Target, a HEAT repeat domain-containing protein from Streptomycetaceae: MGTILKGMSRVRWHELTHAYGSAEGVPGRLSRVAWGDAVTSASALSDLGLWLGELSVFDATAEAVPFLWDLAVSDSVASRSGVIQLLRTILEQANPPRLDVQYAAHRAVLDGRSLADRLAGDGDVAVQTLAQDLVAAIDNHVCKACRPA

Starting design, a 69-residue minibinder: NPEDEGLPPGERERRRRKRRRLAPLRKQKLAVIRKQIQLGEEGADPAVIHALIREWDRLDVPYQAVANA

Modelled complex:
């Protein structure tokens, strides 16, 4: 397995946007989730939730999702269940300002279907349960951006 | 910079000065992130990585001051 968050520093986060403006702070929060203790990790994940999915999805959201998948599948990450919840929140967010932004964010989550399936068999019951819910959300996903009428 | 096209000359210059002040701070913050990732790959003691998380926070203070000016 390669490095957690490999390639994160190559993204131009300052040129991307989240719910409160410039996404410059996103890599610092992803790093805290990766290596922080339980409290630090949970706090950073709460910020990422507000920024990337709980209000809307943004161009920073799509760029962050591959790194959220890296964190979800890492046994060393304290808040894996919360990361899985954020991925589902992003997938279920259907009210962005633009359909191309919604498509990119949703596509990035949908592309991790095989990882969600692995996590649905995880030994940690919270991770297992939330991943099973995410698999169902992925399999039943319908939205204007991903399945145009 | 294409995003400055159409702006009054004074506003173009103000945005350019801001970008020049932010760029070195951004580079330093990214260098700290790269080191966190490298040390994580090498299996470093969490305390070392936590120190780098704090260093990123230290650099963020002047960054936000410029960004919000």
């Amino acid at each position: 397995m390669g490095t957690i968050l490999k390639g994160m520093s190559r993204v131009r986060w300052h040129e991307l946007t989240h719910a409160y403006g410039s996404a410059e702070g996103v890599p610092g929060r992803l790093s805290r989730v990766a290596w922080g203790d339980a409290v630090t990790s949970a706090s950073a994940l709460s910020d990422l939730g507000l920024w990337l999915g709980e209000l809307s999805v943004f161009d920073a959201t799509a760029e962050a999702v591959p790194f959220l998948w890296d964190l979800a599948v890492s046994d060393s990450v304290a808040s894996r269940s919360g990361v899985i919840q954020l991925l589902r929140t992003i997938l279920e967010q259907a009210n962005p300002p633009r359909l191309d932004v919604q498509y990119a964010a949703h596509r990035a989550v949908l592309d991790g279907r095989s990882l969600a399936d692995r996590l649905a068999g995880d030994g940690d019951v919270a991770v297992q349960t939330l991943a099973q819910d995410l698999v169902a959300a992925i399999d039943n996903h319908v939205c204007k951006a991903c399945r145009p009428a | 910079n294409p995003e400055d096209e159409g702006l009054p000359p004074g506003e173009r210059e103000r945005r350019r000065r801001k970008r020049r002040r932010l760029a070195p701070l951004r580079k330093q913050k990214l260098a700290v992130i790269r080191k966190q990732i490298q040390l994580g790959e090498e299996g470093a003691d969490p305390a070392v990585i936590h120190a780098l998380i704090r260093e990123w926070d230290r650099l963020d203070v002047p960054y936000q001051a410029v960004a919000n000016a």

The site combines the target's N-terminal stretch, from T3 to H14, with a region running from E24 in a loop to W35 in a helix. The binder covers it with two helices. From the first, R26 lies against target H14, K29 pairs with target E24, L30 and R34 meet target S9, and Q36 and I37 rest on target W35. From the second, I53 and D57 engage target R32, while W56 covers target G25 and G28.

All structures and binding effects described here are inferred by computation, and none has been measured. Each variant is built on the template, meaning the best design so far, and is compared with it.

## Variant 1: K29R/G40S

For the K29R/G40S variant, binding to the target probably deteriorates sharply. In the template, K29 forms a salt bridge with target E24, and G40 grazes target W35. Arginine keeps the charge but changes its reach and shape, which may disturb the pairing. The variant cannot be placed reliably on the target, however, so its contacts offer no explanation.

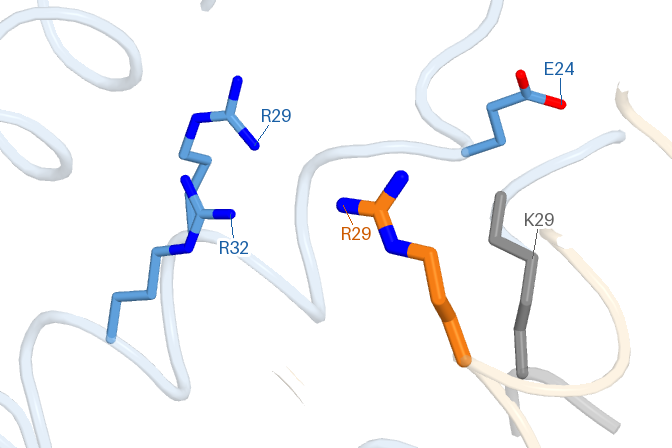
Binder mutation K29R beside target E24, R29 and R32, with the old side chain gray, the new one orange and target residues blue. Only one of the repeated predictions is pictured each time, with dashes for its possible hydrogen bonds; only those that persist from model to model count as bonds in the text.

## Variant 2: R26H/W56S

The R26H/W56S variant's predicted affinity falls steeply, and no dependable complex emerges. Histidine shortens the binder side chain that lies against target H14, while serine removes the indole covering target G25 and G28. Glycines leave backbone exposed for a broad ring to rest on, so losing W56 is a plausible cause, though the two effects are not separated.

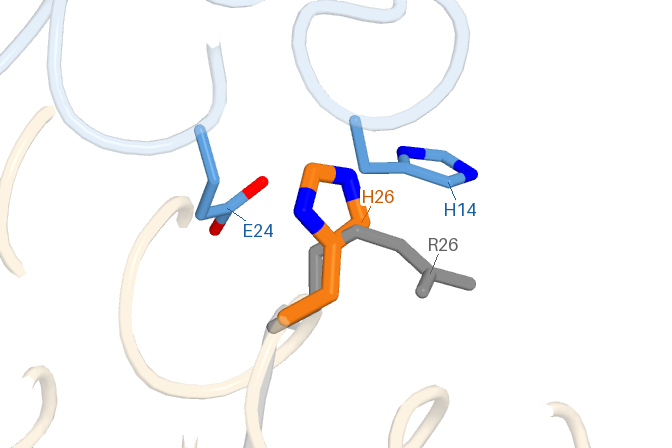
Binder mutation R26H near target H14 and E24.

## Variant 3: E41G/D57I

Should E41G/D57I be adopted, the target is expected to be held far more weakly. Template E41 hydrogen-bonds to target T3, and D57 forms a salt bridge with target R32. The variant's binding mode is uncertain, but glycine has no side chain to accept the hydrogen bond, and isoleucine cannot balance an arginine's charge.

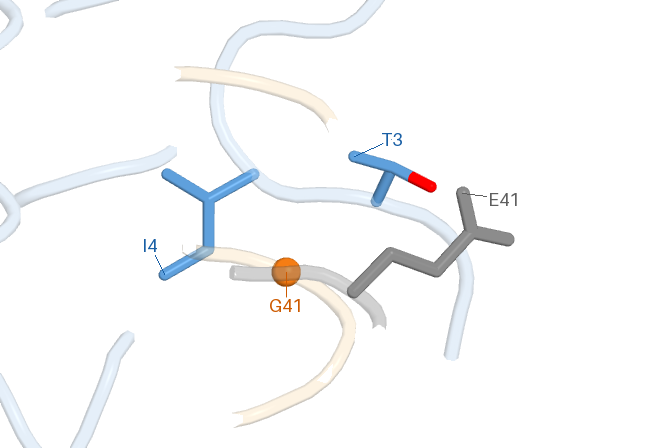
Binder mutation E41G near target T3 and I4, with the variant laid onto the template's pose.

## Variant 4: Q36S/Y63H

With Q36S/Y63H, binding probably weakens greatly, leaving no well-defined interface. Binder Q36 does double duty in the template, hydrogen-bonding to target S31 while lying against target W35. Serine remains polar but may be too short for either role. Histidine also shrinks the binder ring that rests on target E24, and either change could contribute.

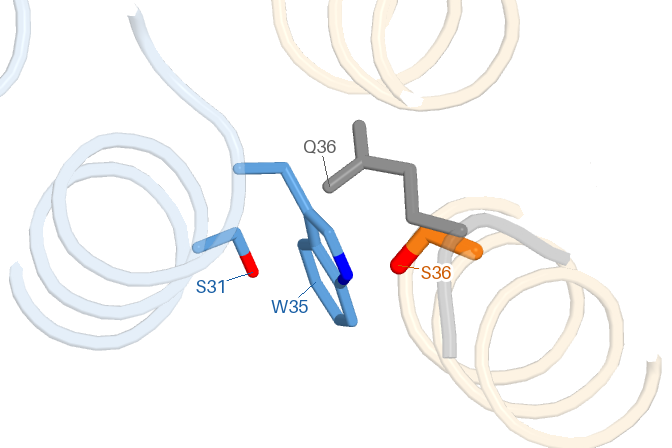
Binder mutation Q36S beside target S31 and W35.

## Variant 5: R20A/R34A

The R20A/R34A variant's computed affinity increases, and it becomes the template. Binder position 20 has no lasting contact with the target before or after. At position 34, alanine gives up arginine's hydrogen bond and packing with target S9 and only brushes that residue, so the contacts do not explain the gain. Alanine favors helices, and removing two arginines may ease repulsion within this very basic one.

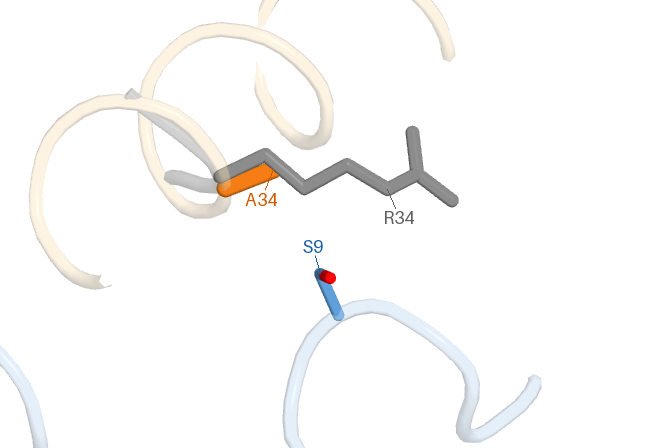
Binder mutation R34A beside target S9.

## Variant 6: R26Y/K29P

Adopting R26Y/K29P is predicted to loosen the hold on the target severely, with no trustworthy bound arrangement. Proline removes the charge that binder K29 offers target E24 and, lacking a backbone amide hydrogen, may distort the first helix. Tyrosine meanwhile substitutes a rigid ring for the flexible chain lying against target H14.

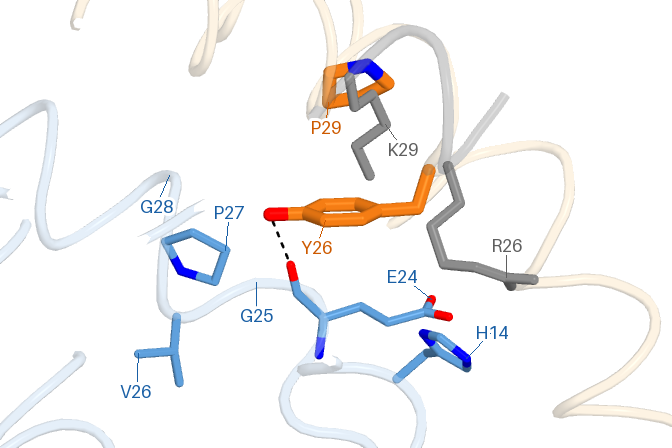
Binder mutations R26Y/K29P near target H14 and the stretch from E24 to G28.

## Variant 7: K29M/Y63L

For K29M/Y63L, binding probably deteriorates. Binder L63 still rests on target E24, as the tyrosine does, but M29 loses the salt bridge and finds no stable partner. Elsewhere, binder R26 pairs with target E24, binder D60 no longer crowds that like charge, and L30 and I33 gain packing on target S9 and P27, respectively. These gains apparently fail to offset the loss of the lysine, the aromatic ring or both.

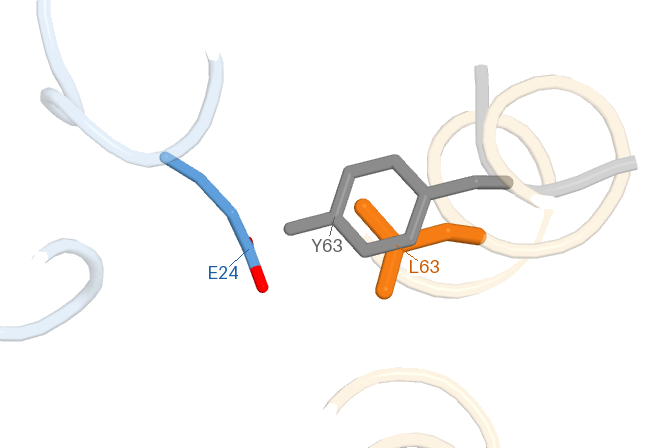
Binder mutation Y63L beside target E24.

## Variant 8: K27R/Q36I

The modelled affinity of K27R/Q36I drops sharply, and its placement on the target is unresolved. Binder K27 has no persistent target contact, and arginine preserves its charge, so suspicion falls mainly on Q36I. Isoleucine could offer target W35 a nonpolar surface, but its side chain cannot hydrogen-bond to target S31.

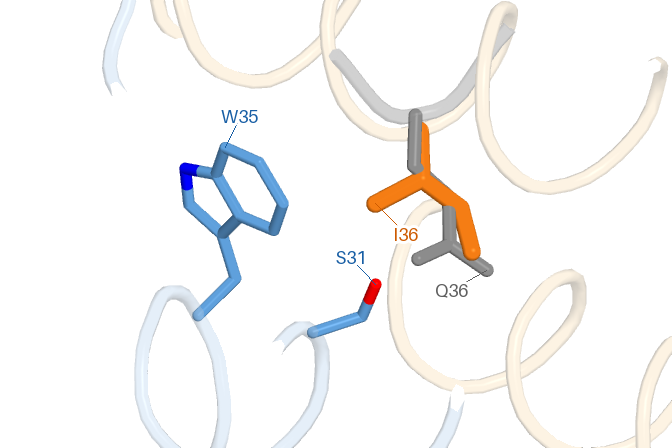
Binder mutation Q36I beside target S31 and W35.

## Variant 9: Q36V/E41Q

Should Q36V/E41Q be adopted, a much weaker hold is expected, again without a convincing complex. In the current template, E41 only skims target M1, so its conversion to an amide has little direct contact to disturb. Valine at binder position 36 is short, branched and unable to replace glutamine's hydrogen bond to target S31, making it the likelier liability.

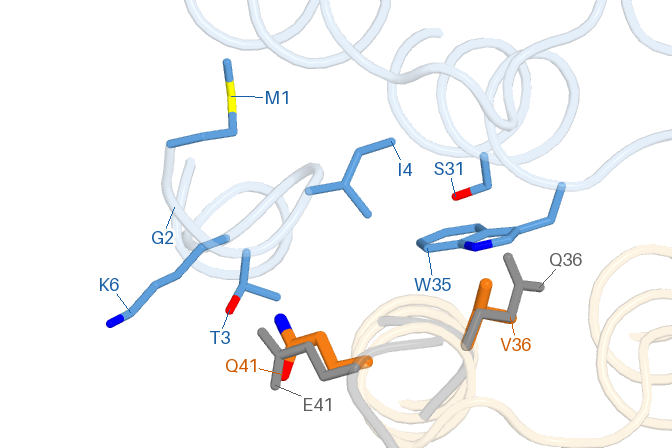
Binder mutations Q36V/E41Q with target S31, W35 and N-terminal residues including M1 and T3.

## Variant 10: E41R/I53L

With E41R/I53L, binding probably suffers greatly. Template I53 fits against target R32 and W35, and leucine, although equal in size, branches differently and may fit less well. E41R reverses a binder charge near the target's N-terminus. No reliable bound structure is available to distinguish a problem of shape from one of charge.

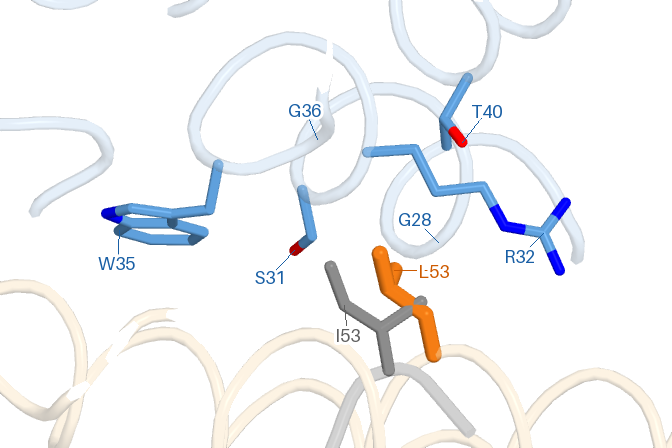
Binder mutation I53L among target G28, S31, R32, W35, G36 and T40.

## Variant 11: E41R/Y63S

The E41R/Y63S variant's predicted affinity decreases steeply, and its interface cannot be defined. Serine removes the binder ring that lies against target E24. Arginine at binder position 41 recurs in a second large loss, suggesting that positive charge suits this position poorly, although both cases include a change to a packing residue.

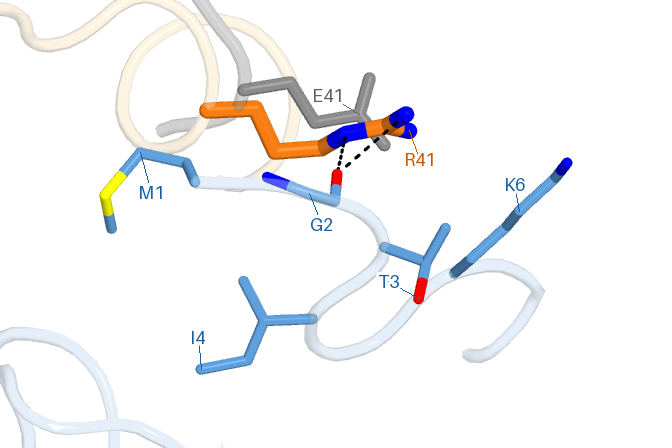
Binder mutation E41R near target M1, G2, T3, I4 and K6.

## Variant 12: R26M/A34E

With R26M/A34E adopted, the target is predicted to be held far more tightly, and this variant becomes the template. Binder M26 retains the contact with target H14 and also lies against target E24, while binder E34 hydrogen-bonds to target S9, which alanine merely brushes.

Binder L30 gains packing on target S9 and P27, and I33 also meets that proline. In exchange, binder I37 loses contact with target M8 and W35, and H50 loses its hydrogen bond to the backbone of that tryptophan. Flexible, uncharged methionine may let the first helix seat better, but neither mutation is tested alone.

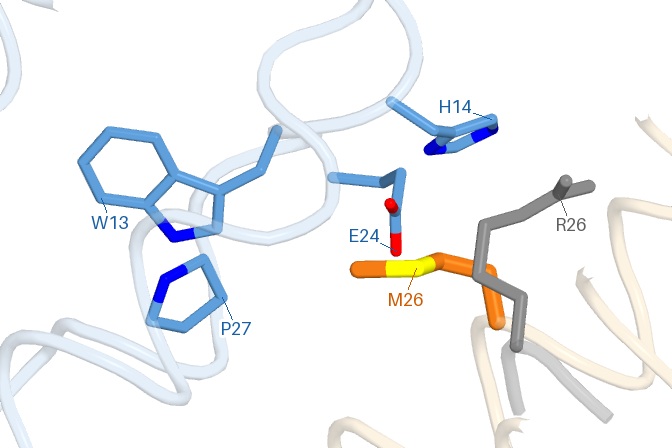
Binder mutation R26M among target W13, H14, E24 and P27.

## Variant 13: G40S/E41Q

For G40S/E41Q, binding probably persists about unchanged, and the template is kept. Binder S40 gains packing on target W35, whereas Q41 gives up the contact with target T3 and just grazes target G2. Tolerance of both mutations here suggests that their earlier partners, K29R and Q36V, drive the losses in variants 1 and 9, although the templates differ.

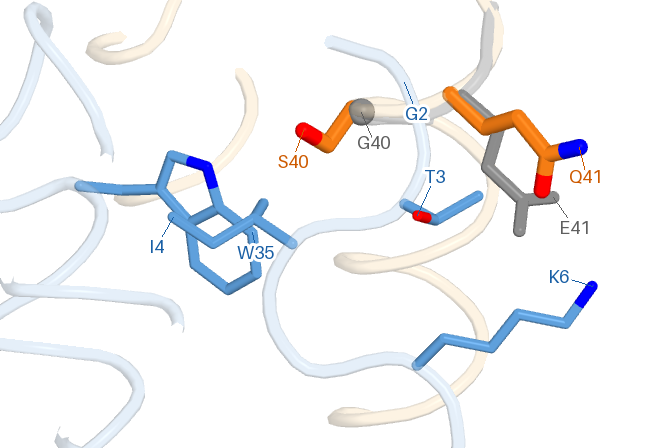
Binder mutations G40S/E41Q near target G2, T3, I4, K6 and W35.

## Variant 14: E34R/G40D

The E34R/G40D variant's computed affinity is roughly maintained, and neither mutation is carried forward. Binder R34 lacks glutamate's hydrogen bond to target S9, while D40 settles against target W35 and I33 gains contact with target M8. Either these changes cancel or the hydrogen bond matters little, which would point to M26 as the larger contributor in variant 12.

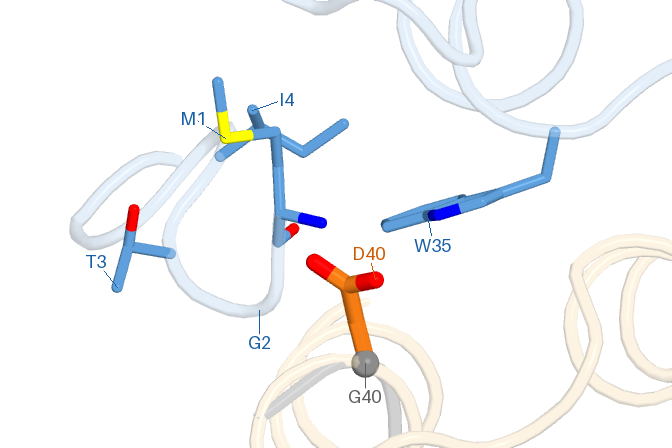
Binder mutation G40D near target W35 and M1 to I4.

## Variant 15: L30N/G40E

Should L30N/G40E be adopted, the predicted hold is far weaker, with no credible binding mode. Template L30 rests on target S9 and P27, and asparagine's polar amide is a poor match for proline's hydrocarbon ring. Since binder position 40 tolerates serine and aspartate in the preceding variants, L30N is the likelier cause, though the longer glutamate may contribute.

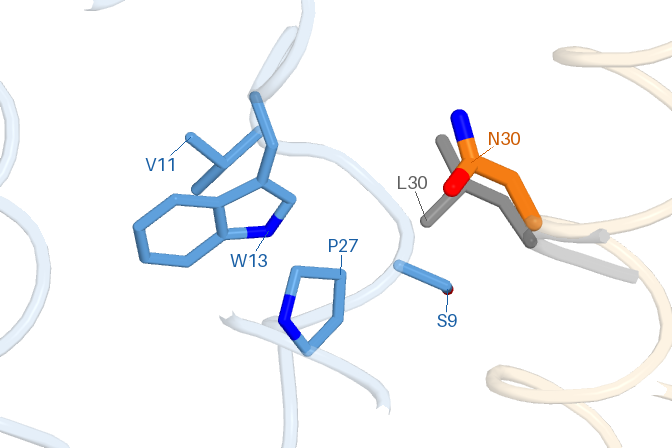
Binder mutation L30N near target S9, V11, W13 and P27, with the variant laid onto the template's pose.

## Variant 16: M26R/I33D

For M26R/I33D, binding probably deteriorates greatly, and the binder shifts on the target. Template I33 lies against target S9 and P27, whereas D33 sits against target G28. Binder R26 forms a salt bridge with target E24, but K29 loses its own, and L30 leaves target S9 and P27 for E24. The cost of burying aspartate's charge plausibly drives the shift, though the loss of methionine may add to the damage.

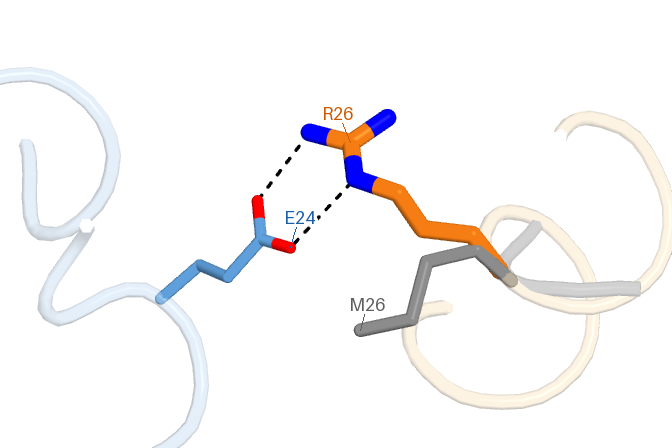
Binder mutation M26R beside target E24, with the old binder laid onto the new pose.

## The resulting design

The best design overall is variant 12, which differs from the start by R20A/R26M/R34E and is predicted to bind far better, through a confidently modelled interface.

Its sequence: NPEDEGLPPGERERRRRKRARLAPLMKQKLAVIEKQIQLGEEGADPAVIHALIREWDRLDVPYQAVANA

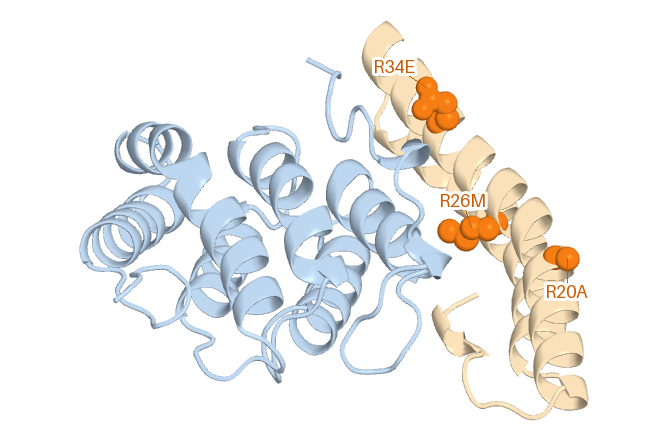
The whole final complex, with the target pale blue, the binder pale orange and the side chains of R20A/R26M/R34E as orange spheres.

The predictions favor a binder with a nonpolar ridge on its first helix: methionine at 26 against target H14 and E24, and L30 and I33 over target S9 and P27. Beside it they favor specific polar partners, a lysine at 29 for target E24 and a glutamine at 36 spanning target S31 and W35. On the second helix, the preferred design keeps aromatic W56 over target P27 and G28, aromatic Y63 against target E24, and nonpolar I53 and acidic D57 at target R32. Binder P46, I49 and H50 also lie against target W35, but their roles are untested.

Binder positions 34 and 40 appear more permissive, and 41 accepts glutamine alongside S40. Because every variant carries paired mutations, these assignments remain inferences. The predictions argue against polar residues at binder positions 30 and 33, proline within the first helix, arginine at 41, smaller side chains at 56 and 63, and replacement of K29, Q36, I53 or D57, even where a substitute looks conservative.